Designing a minibinder against the protocatechuate 3,4-dioxygenase beta subunit

Target, the protocatechuate 3,4-dioxygenase beta subunit from Alphaproteobacteria: MISPRSLMAAAAAVATLHTAPAIAQSSGACVATETMRSGANNYVPNAPIIENLGTGWTLTGIVREAGTCAPLANVRVQVWSATDRGGEREPSNHGSVLTDAKGRYTMEISEVRPSFGQPHVHIAFVDPNYQTLFLRSVLGSDDREGMTVDFVVQPMANSDAQPSG

Starting binder: MTLLEALKEKLSDLDNEDLQDFLAKVKRAKKRAGGEERAILDELQQAAEESVRRNQAEDERYFGPQ

Backbone model:
């Protein structure tokens, strides 16, 4: 009889040949998006809710809860990038938007510029009911007009049932 | 402002993905460099590494120590 560990090792080897995140993205189980450590660089807490960071490039996506796949309405998504106004530390390059009733956020941005290598945007989800998530999304050649970044956030383990000091 | 000073200032604005890419390029360039060119590349490497450490210190609030 084959042990579970031997079966898991074989499955892992096959899975590495097909390391498509689509498995995590396509399932009804909605697996939390892995945070990116460098996605947090130049983060400024509590960036103001604004209409936009400029025009010409559209960042949009849907925020969902891990496990349930439920879209999260009225949650804050913070965005920053280098633009024609300066680098990632430029205060006017930081802003937040709220998701709508269907969990969709939309942030218009001026020309996203590379700081050095590839042009990219930072996304932060920082909410007391969820584990913090930082993303660094790199623009490809097909992202000239905008980008869609959906993500799934993990609820905090126990924010209401087990008080701890 | 010199070109070297301008590059050092820009390095302080990069995130760690860009800094690691920059450091990889410096390492490759140092393989061919000698004398004064190597000394300049050493200065840029040091400045980039300082920026990496600053970014790491700032993000430890969310991820813990590296």
């Amino acid at each position: 009889m084959i042990s579970p560990r031997s079966l898991m090792a074989a499955a892992a080897a096959v899975a590495t040949l097909h390391t498509a995140p689509a498995i995590a993205q396509s399932s009804g189980a909605c697996v939390a998006t892995e945070t990116m450590r460098s996605g947090a660089n130049n983060y400024v807490p509590n960036a103001p809710i604004i209409e936009n960071l400029g025009t010409g490039w559209t960042l949009t996506g849907i925020v969902r809860e891990a496990g349930t796949c439920a879209p999260l309405a009225n949650v804050r998504v913070q965005v920053w990038s280098a633009t024609d106004r300066g680098g990632e530390r430029e205060p006017s390059n930081h802003g937040s938007v709220l998701t709508d009733a269907k969990g969709r956020y939309t942030m218009e941005i001026s020309e996203v510029r590379p700081s050095f290598g590839q042009p990219h945007v930072h996304i932060a989800f920082v909410d007391p009911n969820y584990q913090t998530l930082f993303l660094r999304s790199v623009l490809g050649s097909d992202d000239r007009e905008g980008m869609t970044v959906d993500f799934v956030v993990q609820p905090m383990a126990n924010s209401d049932a087990q008080p701890s000091g | 402002m010199t070109l070297l000073e301008a590059l050092k200032e820009k390095l302080s604005d990069l995130d760690n993905e860009d800094l690691q890419d920059f450091l990889a390029k410096v390492k490759r360039a140092k393989k061919r460099a000698g004398g004064e060119e190597r000394a300049i590349l050493d200065e840029l490497q040091q400045a980039a590494e300082e920026s990496v450490r600053r970014n790491q210190a700032e993000d430890e609030r969310y991820f813990g120590p590296q």

All structures and effects on binding are computed with a model, not measured.

1. Problem: The starting binder is the first parent sequence. What does the swap D13E in its helix 1 do? Solution: Computed binding goes down sharply. Asp13 hydrogen-bonds to the backbone of target Glu88 and Arg89, whereas the Glu13 candidate cannot be placed reliably. The charge is unchanged, so the extra length probably spoils the fit.

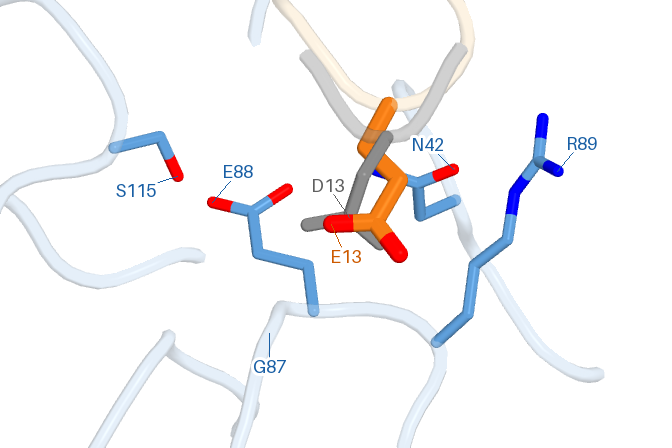
D13E near target Asn42, Glu88 and Arg89, with the old side chain gray, the new one orange and target residues blue. Throughout, dashed lines are the polar contacts of just the one model drawn; the discussion ignores those that don't recur across predictions.

2. Problem: How does E17Y, in helix 2, fare? Solution: It is predicted to impair binding greatly. Tyr17 reaches target Met36 but loses glutamate's hydrogen bond to target Ser38, and binder Asp59 loses its salt bridge to target Arg37. The bulky ring may disturb this patch.

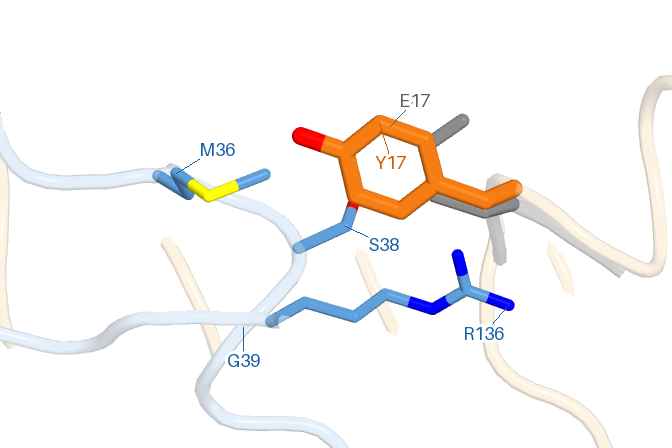
E17Y beside target Met36, Ser38 and Arg136.

3. Problem: What follows from D15E, in the loop after helix 1? Solution: Computed binding drops steeply. Asp15 hydrogen-bonds to target His120 and His122 and forms a salt bridge with target Arg136. Glutamate yields no dependable pose, suggesting that this network needs the shorter acid.

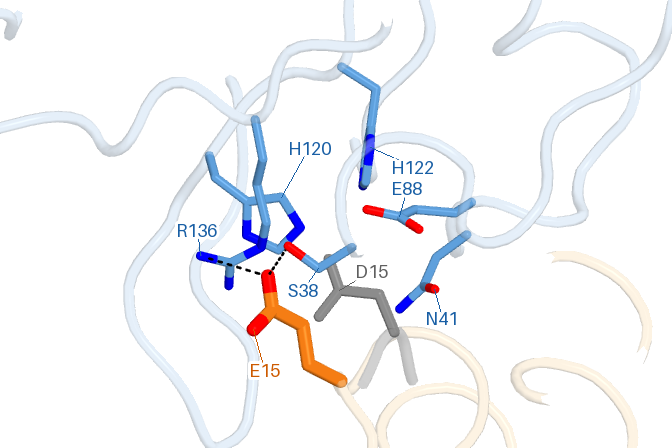
D15E among target His120, His122 and Arg136.

4. Problem: F63Y adds a hydroxyl in helix 3. What happens? Solution: Predicted binding falls a long way. Phe63 rests against target Thr35, Met36, Arg37 and Phe134, but with tyrosine the binder's placement becomes uncertain. There may be no room for a hydroxyl at the ring's tip.

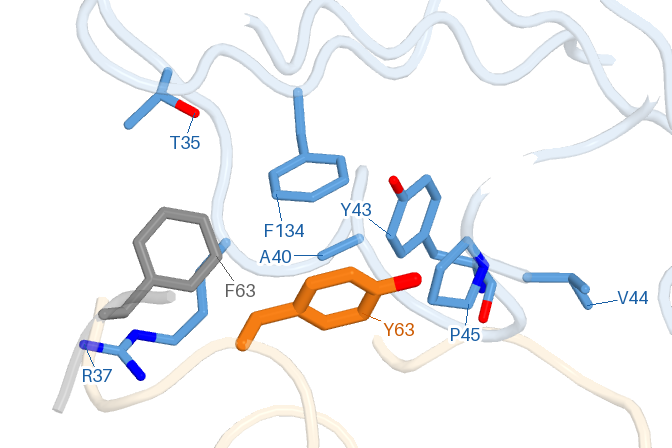
F63Y overlaid on the parent's pose, near target Thr35, Arg37 and Phe134.

5. Problem: What does Y62I do in helix 3? Solution: Computed binding goes down. Isoleucine still touches target Tyr43 and Phe134, but the binder shifts. Its helix 1 gains contacts with target Phe116 and Gly87, while its Asp15 loses the hydrogen bond to target His120. The ring may help set the binder's orientation.

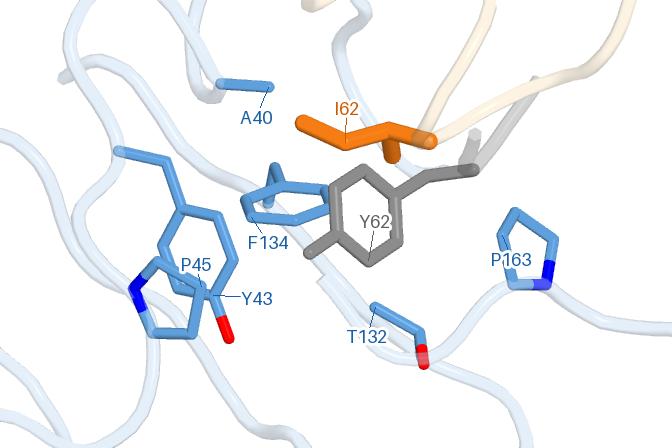
Y62I beside target Tyr43, Pro45 and Phe134.

6. Problem: How does the candidate with F22I in helix 2 compare? Solution: The swap is predicted to impair binding severely. Phe22 lies against target Phe116, and with isoleucine no convincing complex emerges. Contact between aromatic rings may matter here.

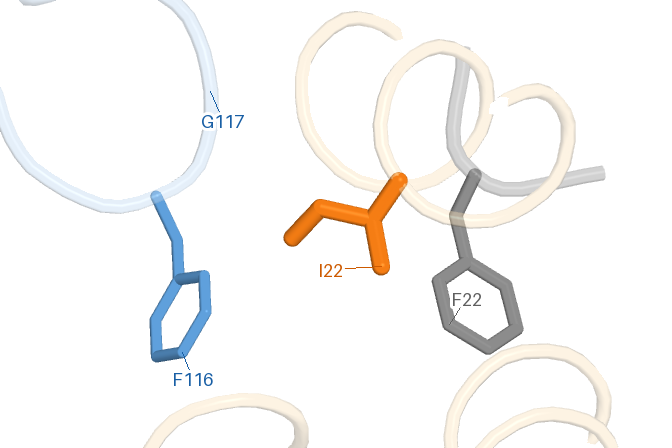
F22I near target Phe116 and Gly117.

7. Problem: What if F63D puts an acid in helix 3? Solution: Computed binding goes far down, and the pose becomes unreliable. Aspartate is short and charged, probably a poor match for the place the ring occupies beside target Met36 and Phe134.

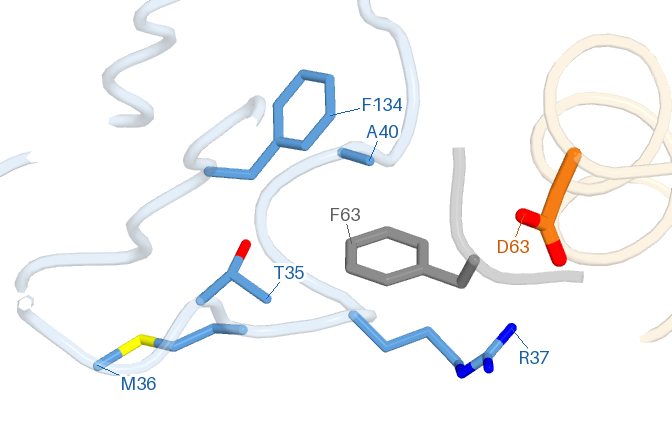
F63D overlaid on the parent's pose, near target Met36, Arg37 and Phe134.

8. Problem: What comes of Q66H, at the tip of the binder's tail? Solution: A large loss of binding is predicted. Gln66 leans on target Arg37, and the histidine candidate has no trustworthy placement. That contact alone does not explain so large an effect.

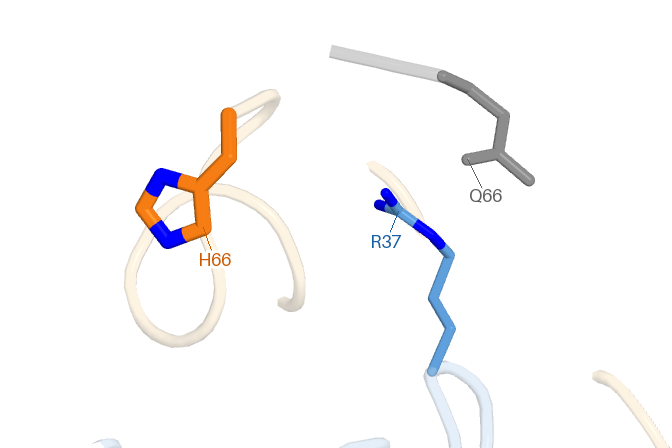
Q66H overlaid on the parent's pose, beside target Arg37.

9. Problem: What if F63Q puts an amide in helix 3? Solution: Computed binding goes up, and this candidate becomes the parent sequence. Gln63 stays against target Phe134 and adds hydrogen bonds to target Thr35 and the Met36 backbone. Binder Asp18, Asn55 and Glu58 also gain contacts, although Asp59 loses its salt bridge to target Arg37. Unlike tyrosine or aspartate, a flexible neutral amide seems able to satisfy these polar groups without bulk or charge.

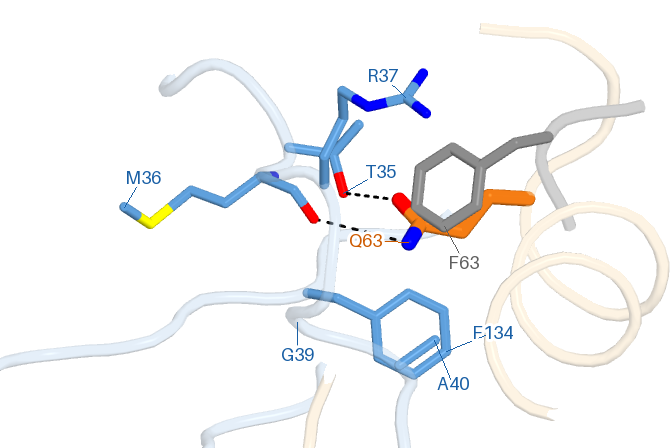
F63Q among target Thr35, Met36, Ala40 and Phe134.

10. Problem: How does L14E, in the loop after helix 1, affect the new parent? Solution: It is predicted to impair binding. Glu14 keeps leucine's contacts with target Ser115 and Phe116 and adds a hydrogen bond to Ser115. However, binder Ser12 and Asp18 lose hydrogen bonds to target Arg89 and Gly117 respectively, which apparently outweighs the gain.

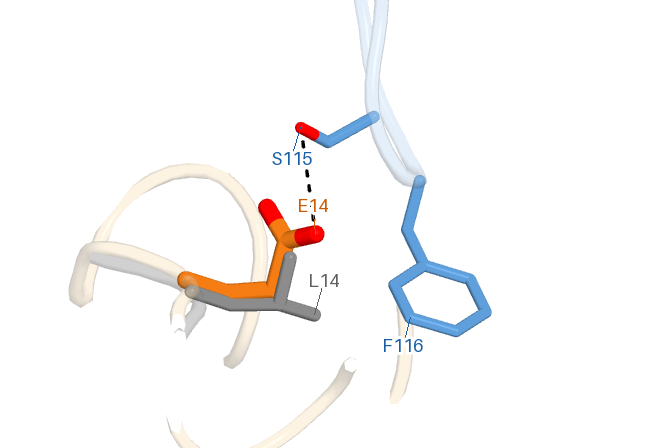
L14E beside target Ser115 and Phe116.

11. Problem: What is the effect of D21V in helix 2? Solution: Computed binding falls sharply. Asp21 touches target Phe116, while valine finds no lasting partner. Binder Asp18 and Lys25 also part from that ring, so the swap may unsettle how the helix sits.

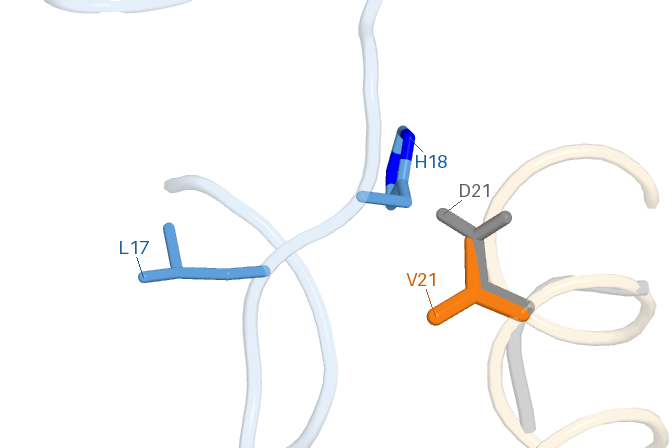
D21V near target Leu17 and His18, with the old binder overlaid on the new pose.

12. Problem: Where does E17V, in helix 2, lead? Solution: It is predicted to improve binding, and joins F63Q in the parent sequence. Val17 gives up contact with target Ser38 but stays against target Arg136. Binder Lys10 gains a hydrogen bond to the target Ser115 backbone, and binder Glu58 to target Asn41. A compact nonpolar group may fit better than glutamate or tyrosine, though tyrosine is tested on an earlier parent.

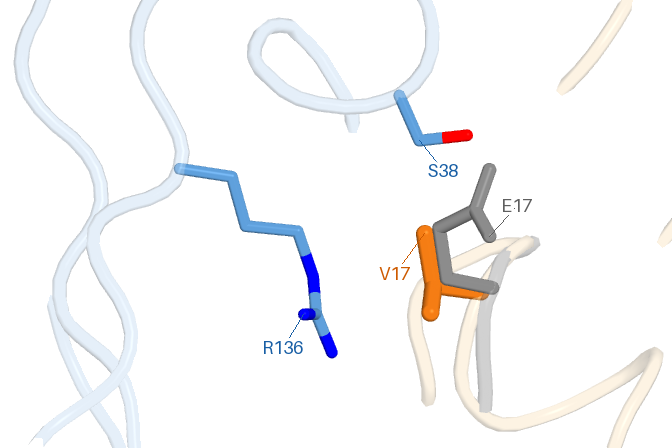
E17V near target Ser38 and Arg136, with the old binder overlaid on the new pose.

13. Problem: F22Y adds a hydroxyl in helix 2. What results? Solution: Computed binding is about the same, so the parent keeps Phe22. Either ring lies against target Phe116. Together with the isoleucine result, this suggests that aromatic character is what counts.

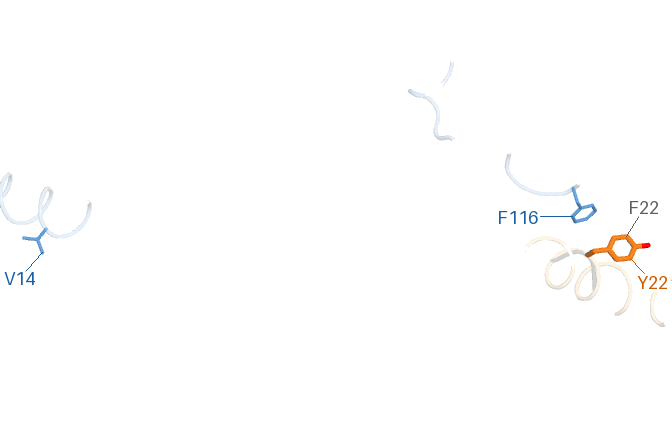
F22Y near target Val14 and Phe116.

14. Problem: How does L41F, in helix 3, turn out? Solution: Predicted binding holds roughly level, and the swap is not kept. Neither side chain makes sustained contact with the target, which probably explains the tolerance.

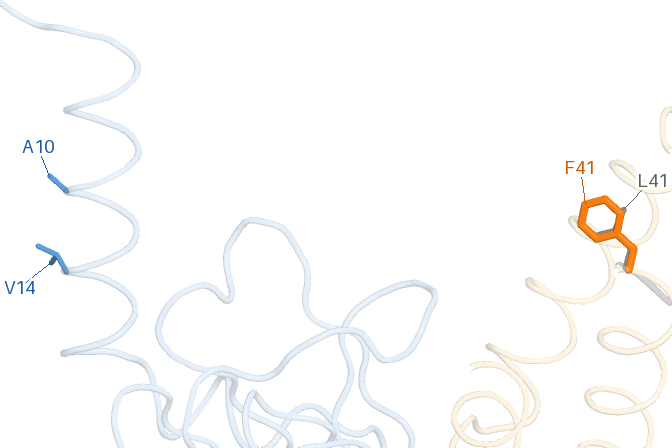
L41F with target Ala10 and Val14.

15. Problem: What happens when E43Q removes a charge from helix 3? Solution: Computed binding is essentially unchanged, and the parent sequence stands. Neither acid nor amide engages the target consistently, so this charge seems unimportant to the interface.

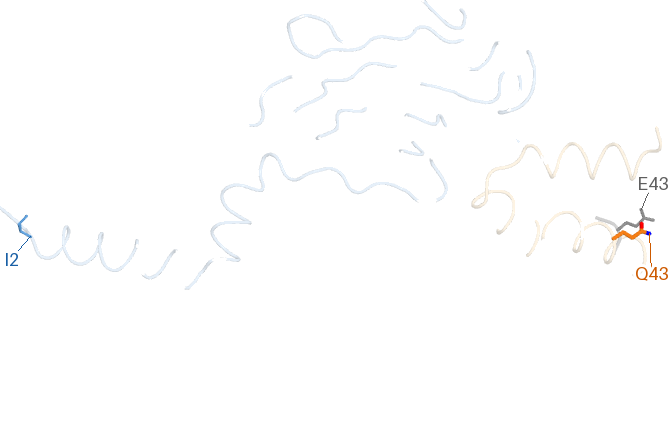
E43Q with target Ile2.

16. Problem: What happens when N55E adds a charge to helix 3? Solution: Computed binding goes down heavily. Asn55 sits against target Asn41 and hydrogen-bonds to it through its own backbone. Glutamate leaves the pose in doubt, perhaps because a longer, charged side chain prevents that close approach.

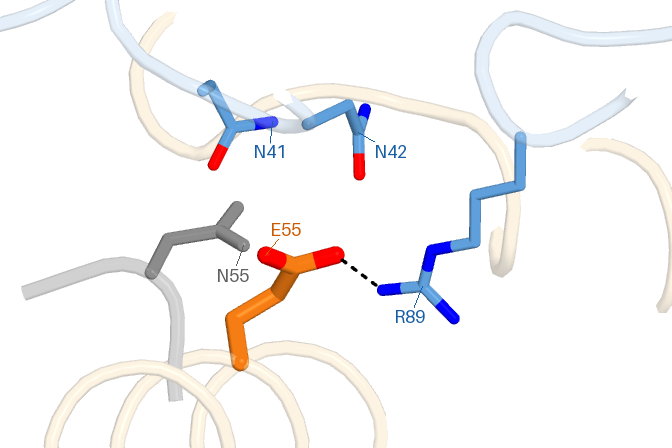
N55E near target Asn41, Asn42 and Arg89.

17. Problem: How does the candidate with D59Q in helix 3 fare? Solution: The swap is predicted to impair binding greatly. Asp59 contacts target Arg37 and hydrogen-bonds to target Asn41, whereas Gln59 only grazes target Arg37 and Ser38. A short acid seems better suited to this positively charged spot.

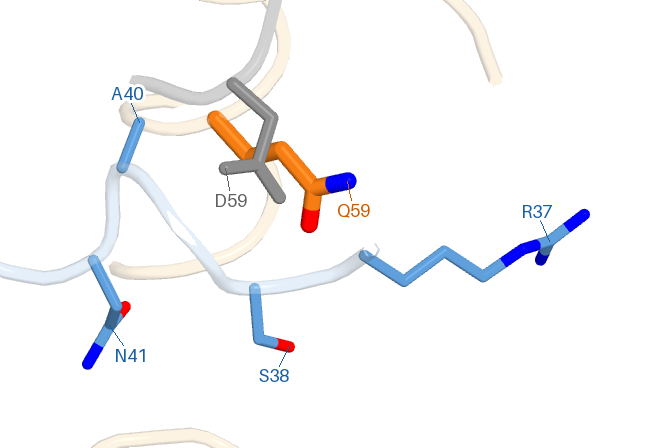
D59Q near target Arg37, Ser38 and Asn41.

18. Problem: What does E58H do in helix 3? Solution: Predicted binding drops steeply. Glu58 hydrogen-bonds to target Asn41 and the Asn42 backbone; histidine bonds instead to the backbone of target Ala40 and Tyr43. Binder Asp15, Asp21 and Asn55 lose contacts too, suggesting that the new bonds come at the expense of the wider fit.

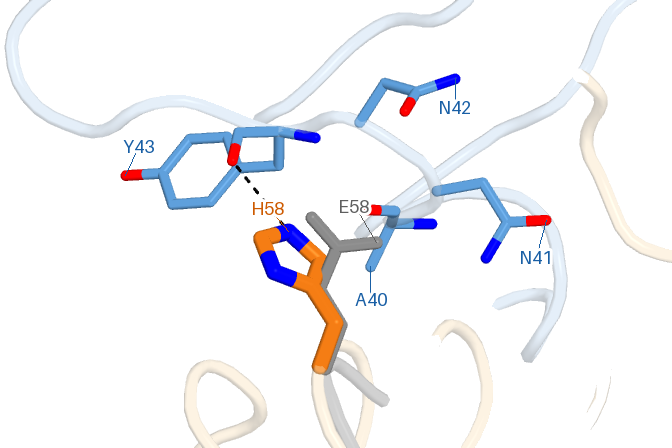
E58H beside target Ala40, Asn41, Asn42 and Tyr43.

The best design carries F63Q and E17V, and its computed binding is far above that of the start: MTLLEALKEKLSDLDNVDLQDFLAKVKRAKKRAGGEERAILDELQQAAEESVRRNQAEDERYQGPQ

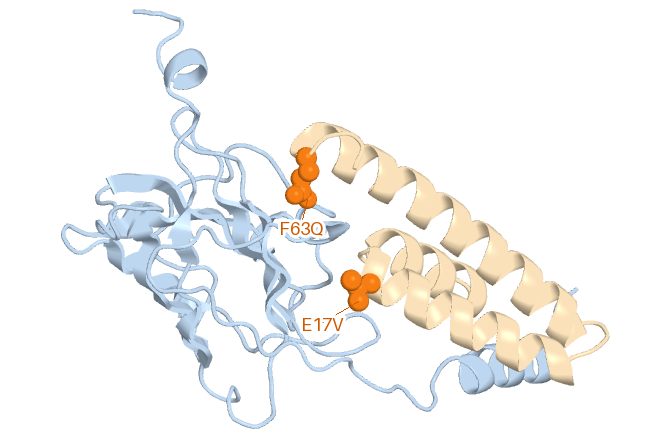
The final complex, with the target pale blue, the binder pale orange and the side chains changed by E17V and F63Q as orange spheres.

For this target, the predictions favor short acids at binder positions 13 and 15. Asp13 meets the backbone of target Glu88 and Arg89, and Asp15 meets target His120, His122 and Arg136. Around target Phe116, they favor binder Leu14, Asp21 and an aromatic ring at 22. Target Asn41 is best served by binder Asn55, Glu58 and Asp59, and target Tyr43 and Phe134 by binder Tyr62. The modelled gains come from a compact nonpolar residue at 17, against target Arg136, and a neutral amide at 63, bonding to target Thr35 and the nearby backbone.

The predictions argue against lengthening the acids at 13 and 15, placing an acid at 14, 55 or 63, using tyrosine at 17 or 63, or replacing the rings at 22 and 62 with isoleucine. Valine at 21, glutamine at 59 and histidine at 58 or 66 also lower computed binding, while the swaps at binder positions 41 and 43 make little difference.